# Mutating a minibinder against peptide deformylase

The target was peptide deformylase from unclassified Elusimicrobiota.

Target sequence: MALIKILKYPDKVLKTPAERIKNINEDLIKLSKDMIETMYFFNGIGLAANQVGILKKMLVMDVKPDGKKSPVVIFNPEIIGFHGAEMFEEGCLSLPGISARVKRPDKVSISGLSPAGKAIEWEFEGMLARVVQHEIDHLNGVVFIDRVNPISKWKLKKEYSKKNNIVL

Starting minibinder: GLEDLADKLFDLKAADAPEDEALAVHNDIVSKVRPADAIAISRIVGNANDLDKARRQVKEIVRRN

Co-folded model of the target and the binder:
Amino acid sequence: MALIKILKYPDKVLKTPAERIKNINEDLIKLSKDMIETMYFFNGIGLAANQVGILKKMLVMDVKPDGKKSPVVIFNPEIIGFHGAEMFEEGCLSLPGISARVKRPDKVSISGLSPAGKAIEWEFEGMLARVVQHEIDHLNGVVFIDRVNPISKWKLKKEYSKKNNIVL
Amino acid sequence: GLEDLADKLFDLKAADAPEDEALAVHNDIVSKVRPADAIAISRIVGNANDLDKARRQVKEIVRRN
Repeated sequence: MALIKILKYPDKVLKTPAERIKNINEDLIKLSKDMIETMYFFNGIGLAANQVGILKKMLVMDVKPDGKKSPVVIFNPEIIGFHGAEMFEEGCLSLPGISARVKRPDKVSISGLSPAGKAIEWEFEGMLARVVQHEIDHLNGVVFIDRVNPISKWKLKKEYSKKNNIVL
Repeated sequence: GLEDLADKLFDLKAADAPEDEALAVHNDIVSKVRPADAIAISRIVGNANDLDKARRQVKEIVRRN
């Protein structure tokens, strides 16, 4: 229902690992719904709690695989397996105006909890594999420019600084 | 020497040279130093907000190799 402010790089919260969720309560369920609405409003396909200033290990994503809304919510997600590799262009709601090609596994196995508190062990491939890894990185205090070579990272930071009129 | 390569890298960065050219020099430097120093140099180069400070930091590291 409510839109949440999305924090922008280099906000310290984006560099801070989130904490595991011990108990899923109604406040966290509401947060997941507000994060989904925020993600949709800004035309994103994924959002991590760190990006909205909440240091809890939770993420939402929706790649609209059939053109219809199909949001996924994962609490305490962990990568427990991965395969392959693919280069793909990534952007981020917390780093507006820049994108880069990032190499990641093209299939991943994720453990975690559903909103109902049920243990899940899901396999993702394609765009969902890409997005879930991007969002888990946020939960570990990592942004996508941390995944490119040092020259590319430096150039991306310059570009970002110019486009957003900030001093890094 | 390594200090000359470091100066070349930071001259390229200051001139906003093509990424491939600067990356080749960067990779040449890190291939010739100890692994721990390669990591430290890569961190400095990627995070550099002040190129003069970063140049000095990298040159100091390569001198001990």

All the structures and binding effects here came from computation, not from measurement.

## The binder's loop at the target's tail

We began with N49V. In a binder loop, N49 hydrogen-bonded to the target's K157 and to the backbone of its L168, and also rested against L168. The mutant was a far poorer predicted binder, so the starting sequence remained our working design. It could not be placed reliably on the target. Valine has no side-chain amide, and losing those hydrogen bonds was the likely cause.

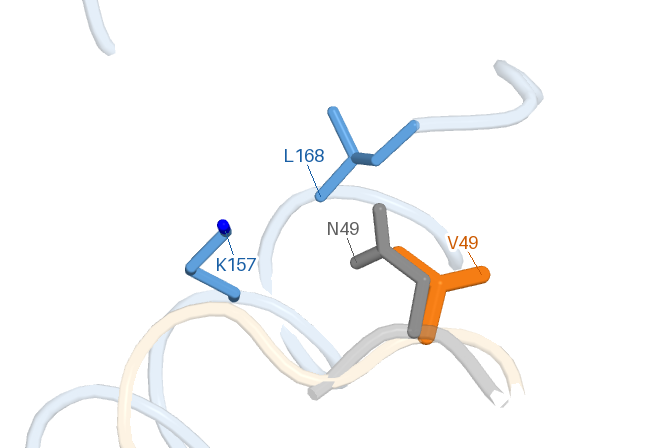
N49V beside the target's K157 and L168, with the old side chain in gray, the new one in orange and target residues in blue. Here and below, any dashes link polar atoms that lie close in one sampled model; the text goes by what most predictions agree on, which may be fewer bonds.

Next came N65Q, at the binder's C-terminus, where the asparagine had no consistent contact with the target. It was predicted to be tolerated, changing little, and was not kept. Glutamine found no lasting partner either.

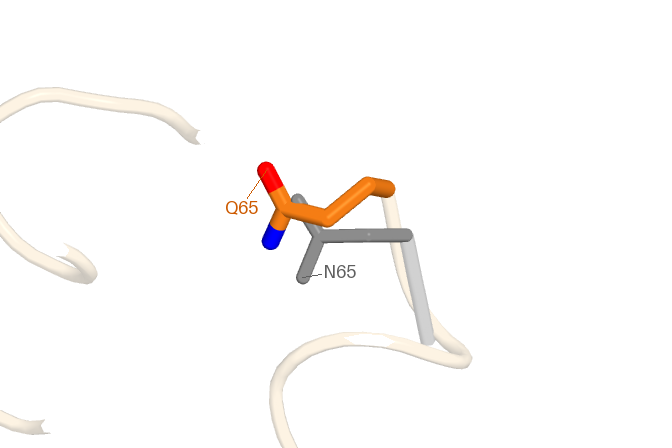
N65Q, with no target residue near enough to draw.

## Around the target's I151 and W154

We then paired L9V with K13E in the binder's first helix. L9 only grazed the target's I151, while K13 lay against its W154. Together they were predicted to be damaging, and we dropped them. V9 and E13 made much the same contacts, but the binder's A48 lost its backbone hydrogen bond to W154. The pair may have shifted the fit around that tryptophan, though we could not say which mutation mattered.

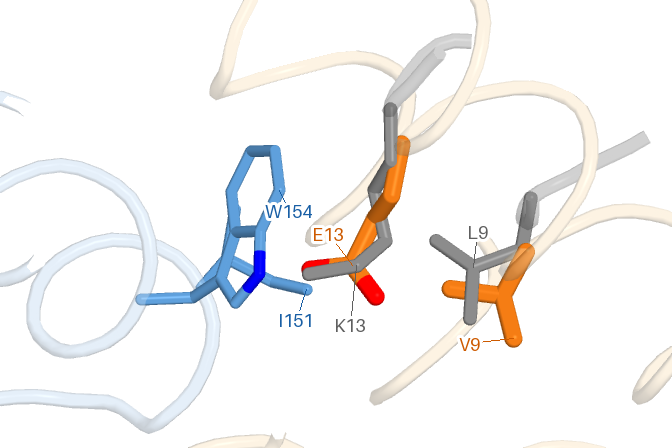
K13E and L9V with the target's I151 and W154.

In the binder's second helix, A22M replaced an alanine that touched the target's I151. This mutant was a better predicted binder and became the working design. Methionine kept that contact and reached the target's W154 and K155 as well. Its long, flexible side chain probably filled nonpolar space that alanine had left empty.

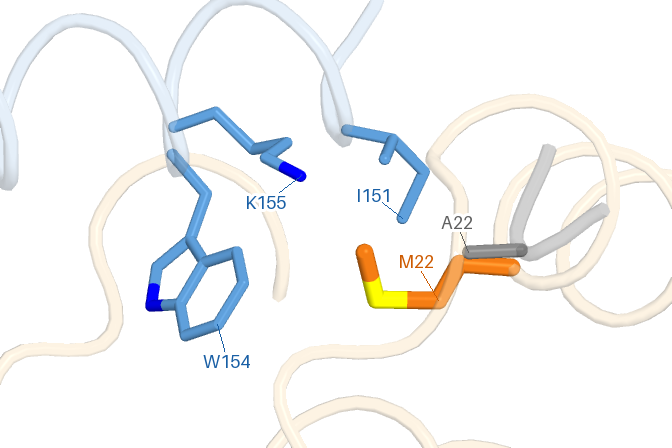
A22M with the target's I151, W154 and K155.

## The loops and helices across the site

With M22 in place, we tried N49Y. The binder's N49 now lay against the target's L168 and hydrogen-bonded to its backbone. The mutation was predicted to be severely damaging and was discarded. Tyrosine touched the target's V167 and L168 but lost the hydrogen bond. Broader nonpolar contact apparently could not replace a well-placed amide.

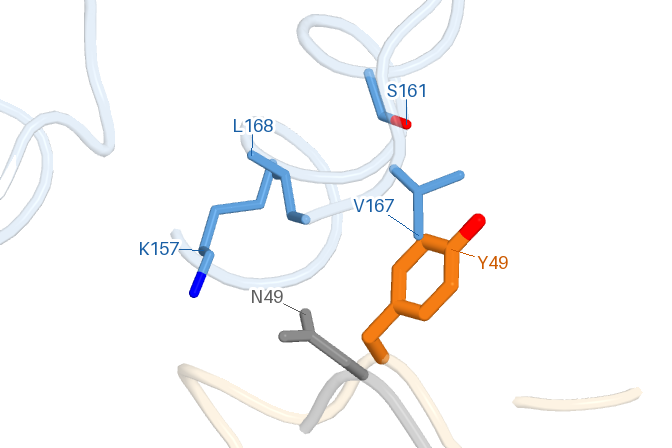
N49Y with the target's K157, S161, V167 and L168.

A17F and A48M enlarged two loop alanines in the binder. A17 brushed the target's K155, and the backbone of A48 hydrogen-bonded to its W154. The result was a much poorer predicted binder, which we set aside. Its position on the target was uncertain. Loops lying this close may have had little room for bulk, but either mutation could have been responsible.

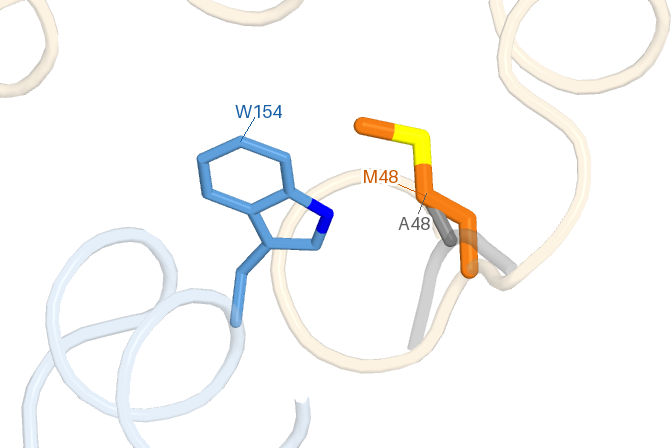
A48M near the target's W154, overlaid on the earlier design's pose.

Back in the binder's first helix, we combined L9K with K13I. L9 still skimmed the target's I151, and K13 still leaned on its W154. Predicted to be very damaging, the pair was not kept. No dependable complex emerged. Putting a charge in place of leucine might have disturbed the binder's own packing, although we could not separate that from the isoleucine's effect.

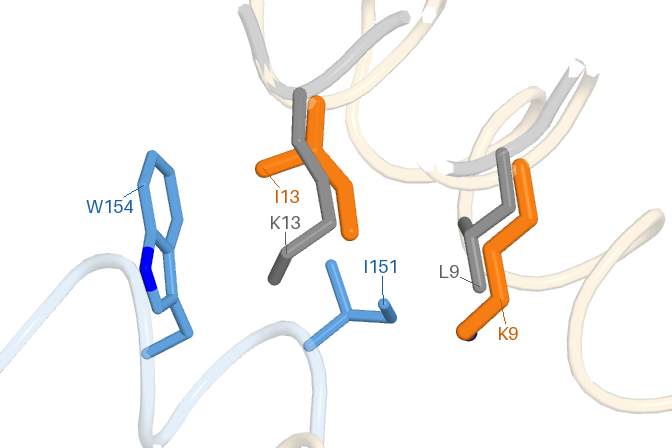
K13I and L9K with the target's I151 and W154.

V45M changed a valine in the binder's third helix that sat against the target's P150. The mutant was a far poorer predicted binder, so valine stayed. The model offered no trustworthy arrangement of the two proteins. I suspect the compact valine fitted the proline ring too closely to allow a longer side chain.

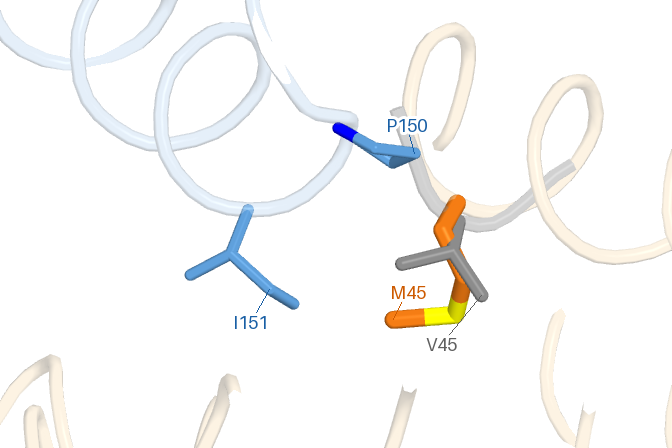
V45M near the target's P150 and I151, overlaid on the earlier design's pose.

N47Y and N49V came together. The binder's N47, in the third helix, hydrogen-bonded to the target's K153, while its N49 touched the target's L168 and bonded to that backbone. This pair was predicted to be highly damaging and was dropped. Its binding mode was unresolved. N49V alone had done the same to the starting design, so we learned little about tyrosine at position 47.

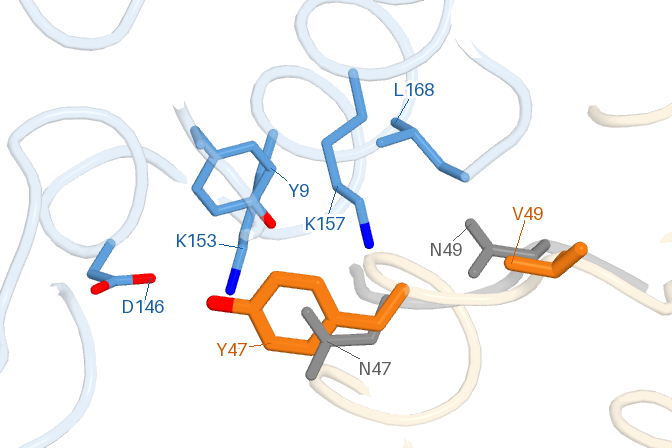
N47Y and N49V with the target's Y9, D146, K153, K157 and L168, overlaid on the earlier design's pose.

With V45T, we revisited the binder valine resting on the target's P150. We got a much poorer predicted binder and again kept valine. The mutant had no reliable placement. Threonine is nearly valine's shape, with a hydroxyl in place of a methyl group. Alongside V45M, that suggested the spot needed a side chain both compact and nonpolar.

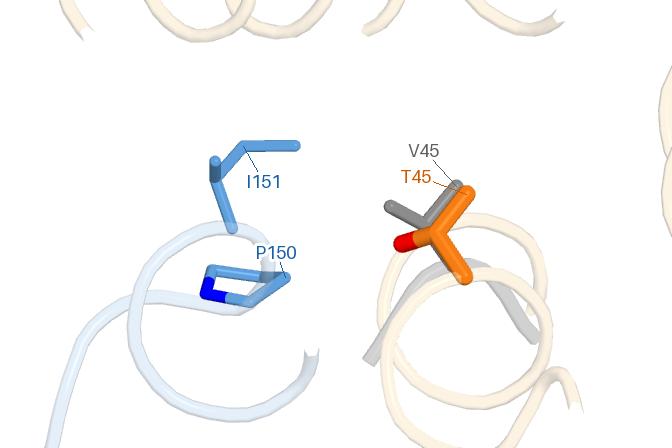
V45T near the target's P150 and I151, overlaid on the earlier design's pose.

K13T shortened the binder lysine that lay against the target's W154. It was predicted to be advantageous, and T13 joined M22 in the working design. Threonine still touched W154, and the binder's N49 regained its hydrogen bond to the target's K157. A subtle change in seating may have helped, but the contacts at position 13 itself did not explain the gain.

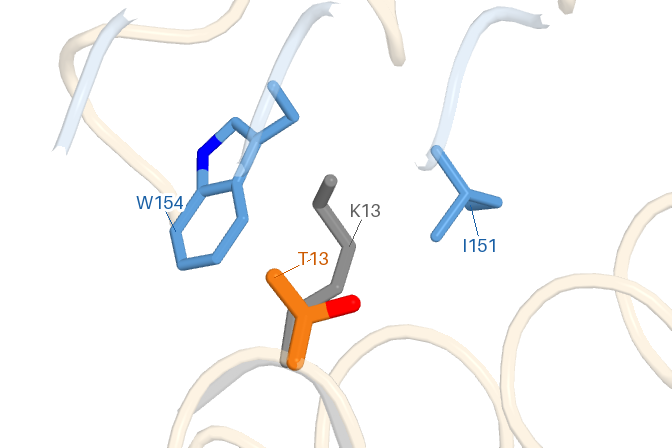
K13T with the target's I151 and W154.

Then came H26D and S42A. The binder's H26, in the second helix, covered the target's P150 and I151, and its S42 also touched P150. The double mutant was a far poorer predicted binder and went no further. It could not be positioned with any certainty. Aspartate plausibly made a poor substitute for a ring against that nonpolar patch, but S42A was never tested alone.

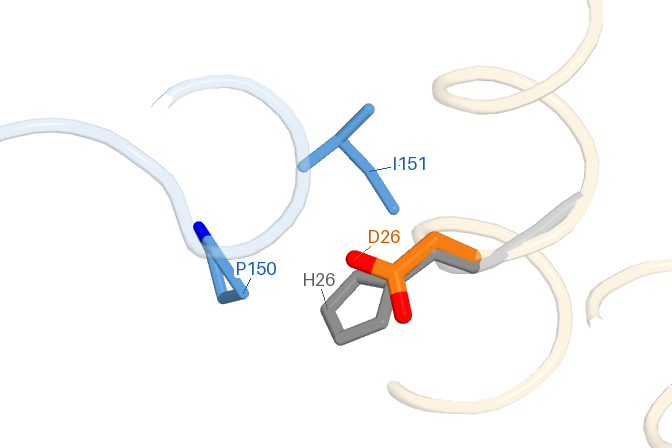
H26D near the target's P150 and I151, overlaid on the earlier design's pose.

E19Y and M22F put two aromatic rings into the binder's second helix. E19 lay along the target's I151, S152 and K155 and hydrogen-bonded to S152, while M22 touched I151, W154 and K155. The combination was predicted to be severely damaging, and we left it behind. No convincing complex formed in the model. Crowding was one possible reason, and losing the glutamate's hydrogen bond was another.

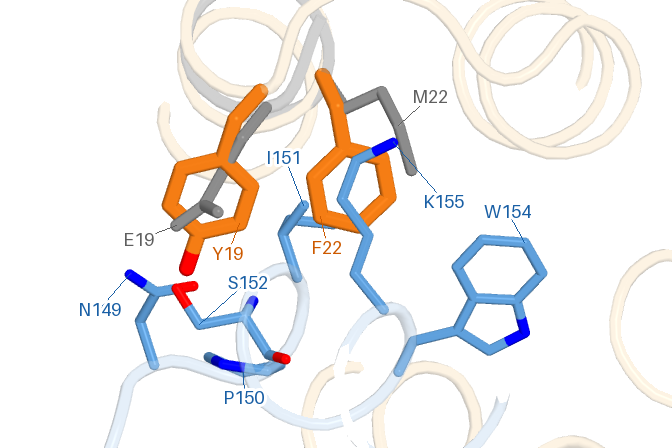
E19Y and M22F with the target's N149, P150, I151, S152, W154 and K155, overlaid on the earlier design's pose.

## Along the target's lysines

We next combined A17Q with N49W. The backbone of the binder's A17 hydrogen-bonded to the target's K155, and the binder's N49 touched L168 and bonded to both K157 and the L168 backbone. This was a much poorer predicted binder and was not adopted. Q17 kept its backbone bond, but W49 kept only the nonpolar contact with L168. The backbones of the binder's G46 and A48 picked up bonds to K157, while A48 lost its bond to the target's W154. Given the earlier single mutants at position 49, losing the asparagine was the likelier cause.

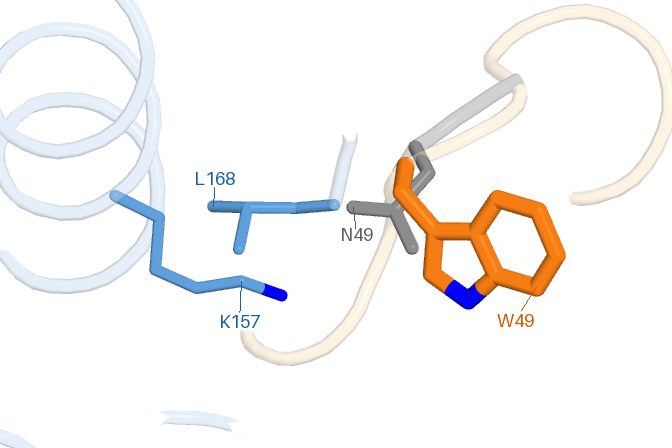
N49W with the target's K157 and L168.

T13M was paired with N47D. The binder's T13 touched the target's W154, while its N47 hydrogen-bonded to the target's K153 and, through the backbone, to K157. The pair was predicted to be advantageous, and both mutations entered the working design. M13 stayed against W154, and D47 formed a salt bridge with K153 while keeping the bond to K157. The binder's A17 and A48 lost their backbone bonds to the target's K155 and W154, respectively. Charge pairing and methionine's fit against the ring could each have helped; neither mutation was tested alone.

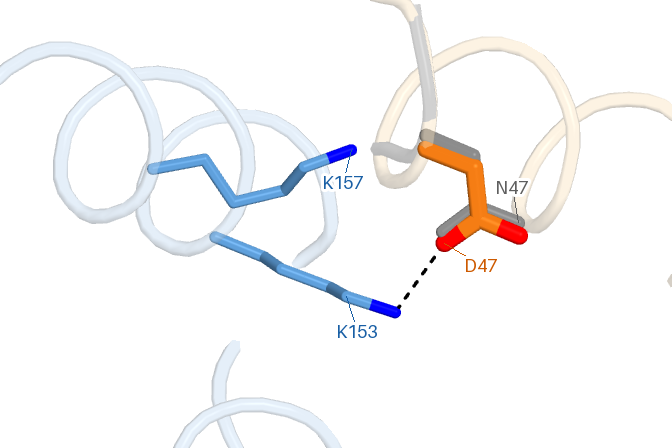
N47D with the target's K153 and K157.

Now we tried M22F by itself, replacing the binder methionine that touched the target's I151, W154 and K155. It was predicted to be very damaging, so methionine stayed. Phenylalanine reached the same residues, and the binder's A17 even recovered its backbone bond to K155, so the contacts did not explain the loss. Perhaps a rigid ring fitted badly where a flexible chain could adapt. This mutation might also have accounted for the earlier result with E19Y.

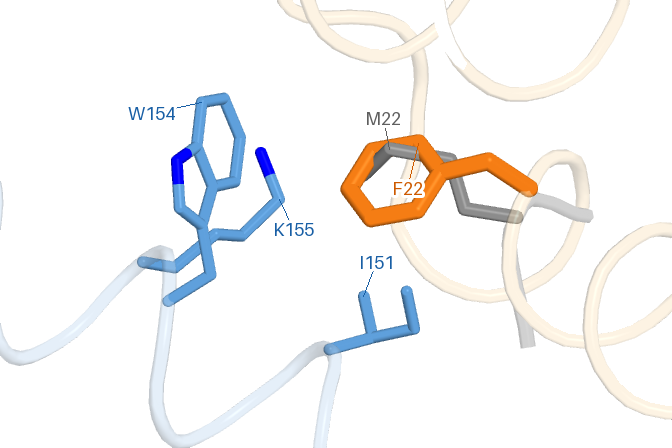
M22F with the target's I151, W154 and K155.

## The binder's periphery and the target's P150

D28E lengthened an acidic side chain in the binder's second helix that had no persistent target contact. The mutant was neither a better nor a poorer predicted binder to any real degree, and we kept aspartate. Glutamate carried the same charge and likewise stayed clear of the target.

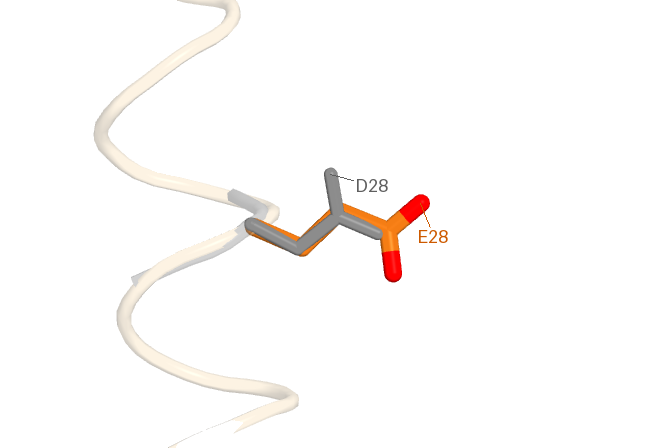
D28E, with no target residue close enough to show.

N65Q came up again in the current working design, where the binder's terminal asparagine still had no regular partner. Once more it was predicted to be tolerated, with essentially no effect, and was not carried forward. Glutamine also remained outside the interface.

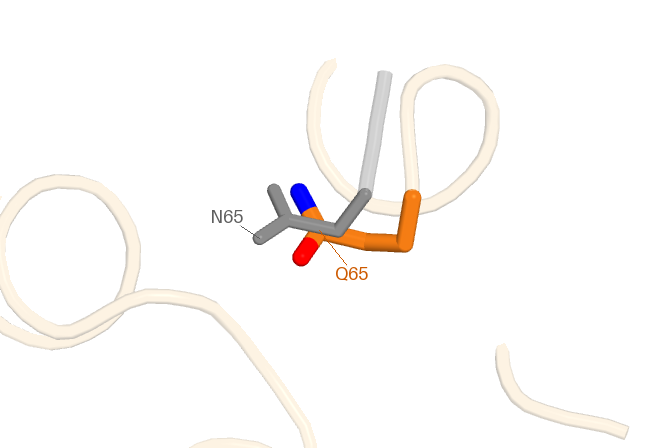
N65Q, with no target residue within drawing range.

M13L and V45W changed the binder residues lying against the target's W154 and P150, respectively. They gave a far poorer predicted binder, and the working design stood. The mutant's placement was unreliable. Since other replacements for V45 had been so costly, the bulky tryptophan was the likelier cause, though leucine could not be cleared.

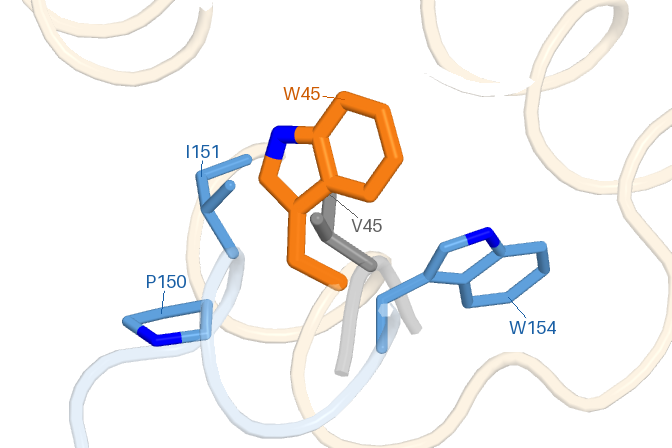
V45W with the target's P150, I151 and W154.

## The interface as a whole

The best design carried K13M, A22M and N47D. It was a far better predicted binder than the start, and its interface was modelled with confidence.

Final sequence: GLEDLADKLFDLMAADAPEDEMLAVHNDIVSKVRPADAIAISRIVGDANDLDKARRQVKEIVRRN

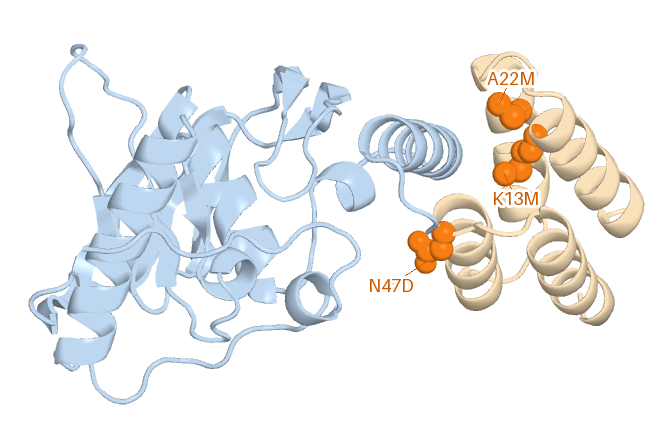
The final complex, with the target in pale blue, the binder in pale orange and side chains that differ from the start as orange spheres.

So what did this target want? The predictions favored close nonpolar cover for its P150, I151 and W154. The binder's V45 and H26 met P150, its E19, M22, L23 and H26 surrounded I151, and its M13, M22 and L51 lay against W154. Position 22 did best with flexible methionine, ahead of both alanine and phenylalanine. Position 45 favored compact, nonpolar valine. At position 13, threonine beat lysine, while methionine's advantage was seen only together with D47.

Around that patch, the predictions favored precise polar partners. The binder's E19 hydrogen-bonded to the target's S152, its D47 paired with K153, and its N49 bridged K157 and the L168 backbone. The evidence was strongest for N49, since every mutant lacking it was a far poorer predicted binder.

The predictions argued against hydrophobic or aromatic replacements at binder position 49, a phenylalanine ring at 22, and extra length or polarity at 45. Bulk at 17 and 48, tyrosine at 19 or 47, and aspartate at 26 were suspect, but appeared only in paired mutations. Conservative changes away from the interface, at 28 and 65, offered no predicted gain.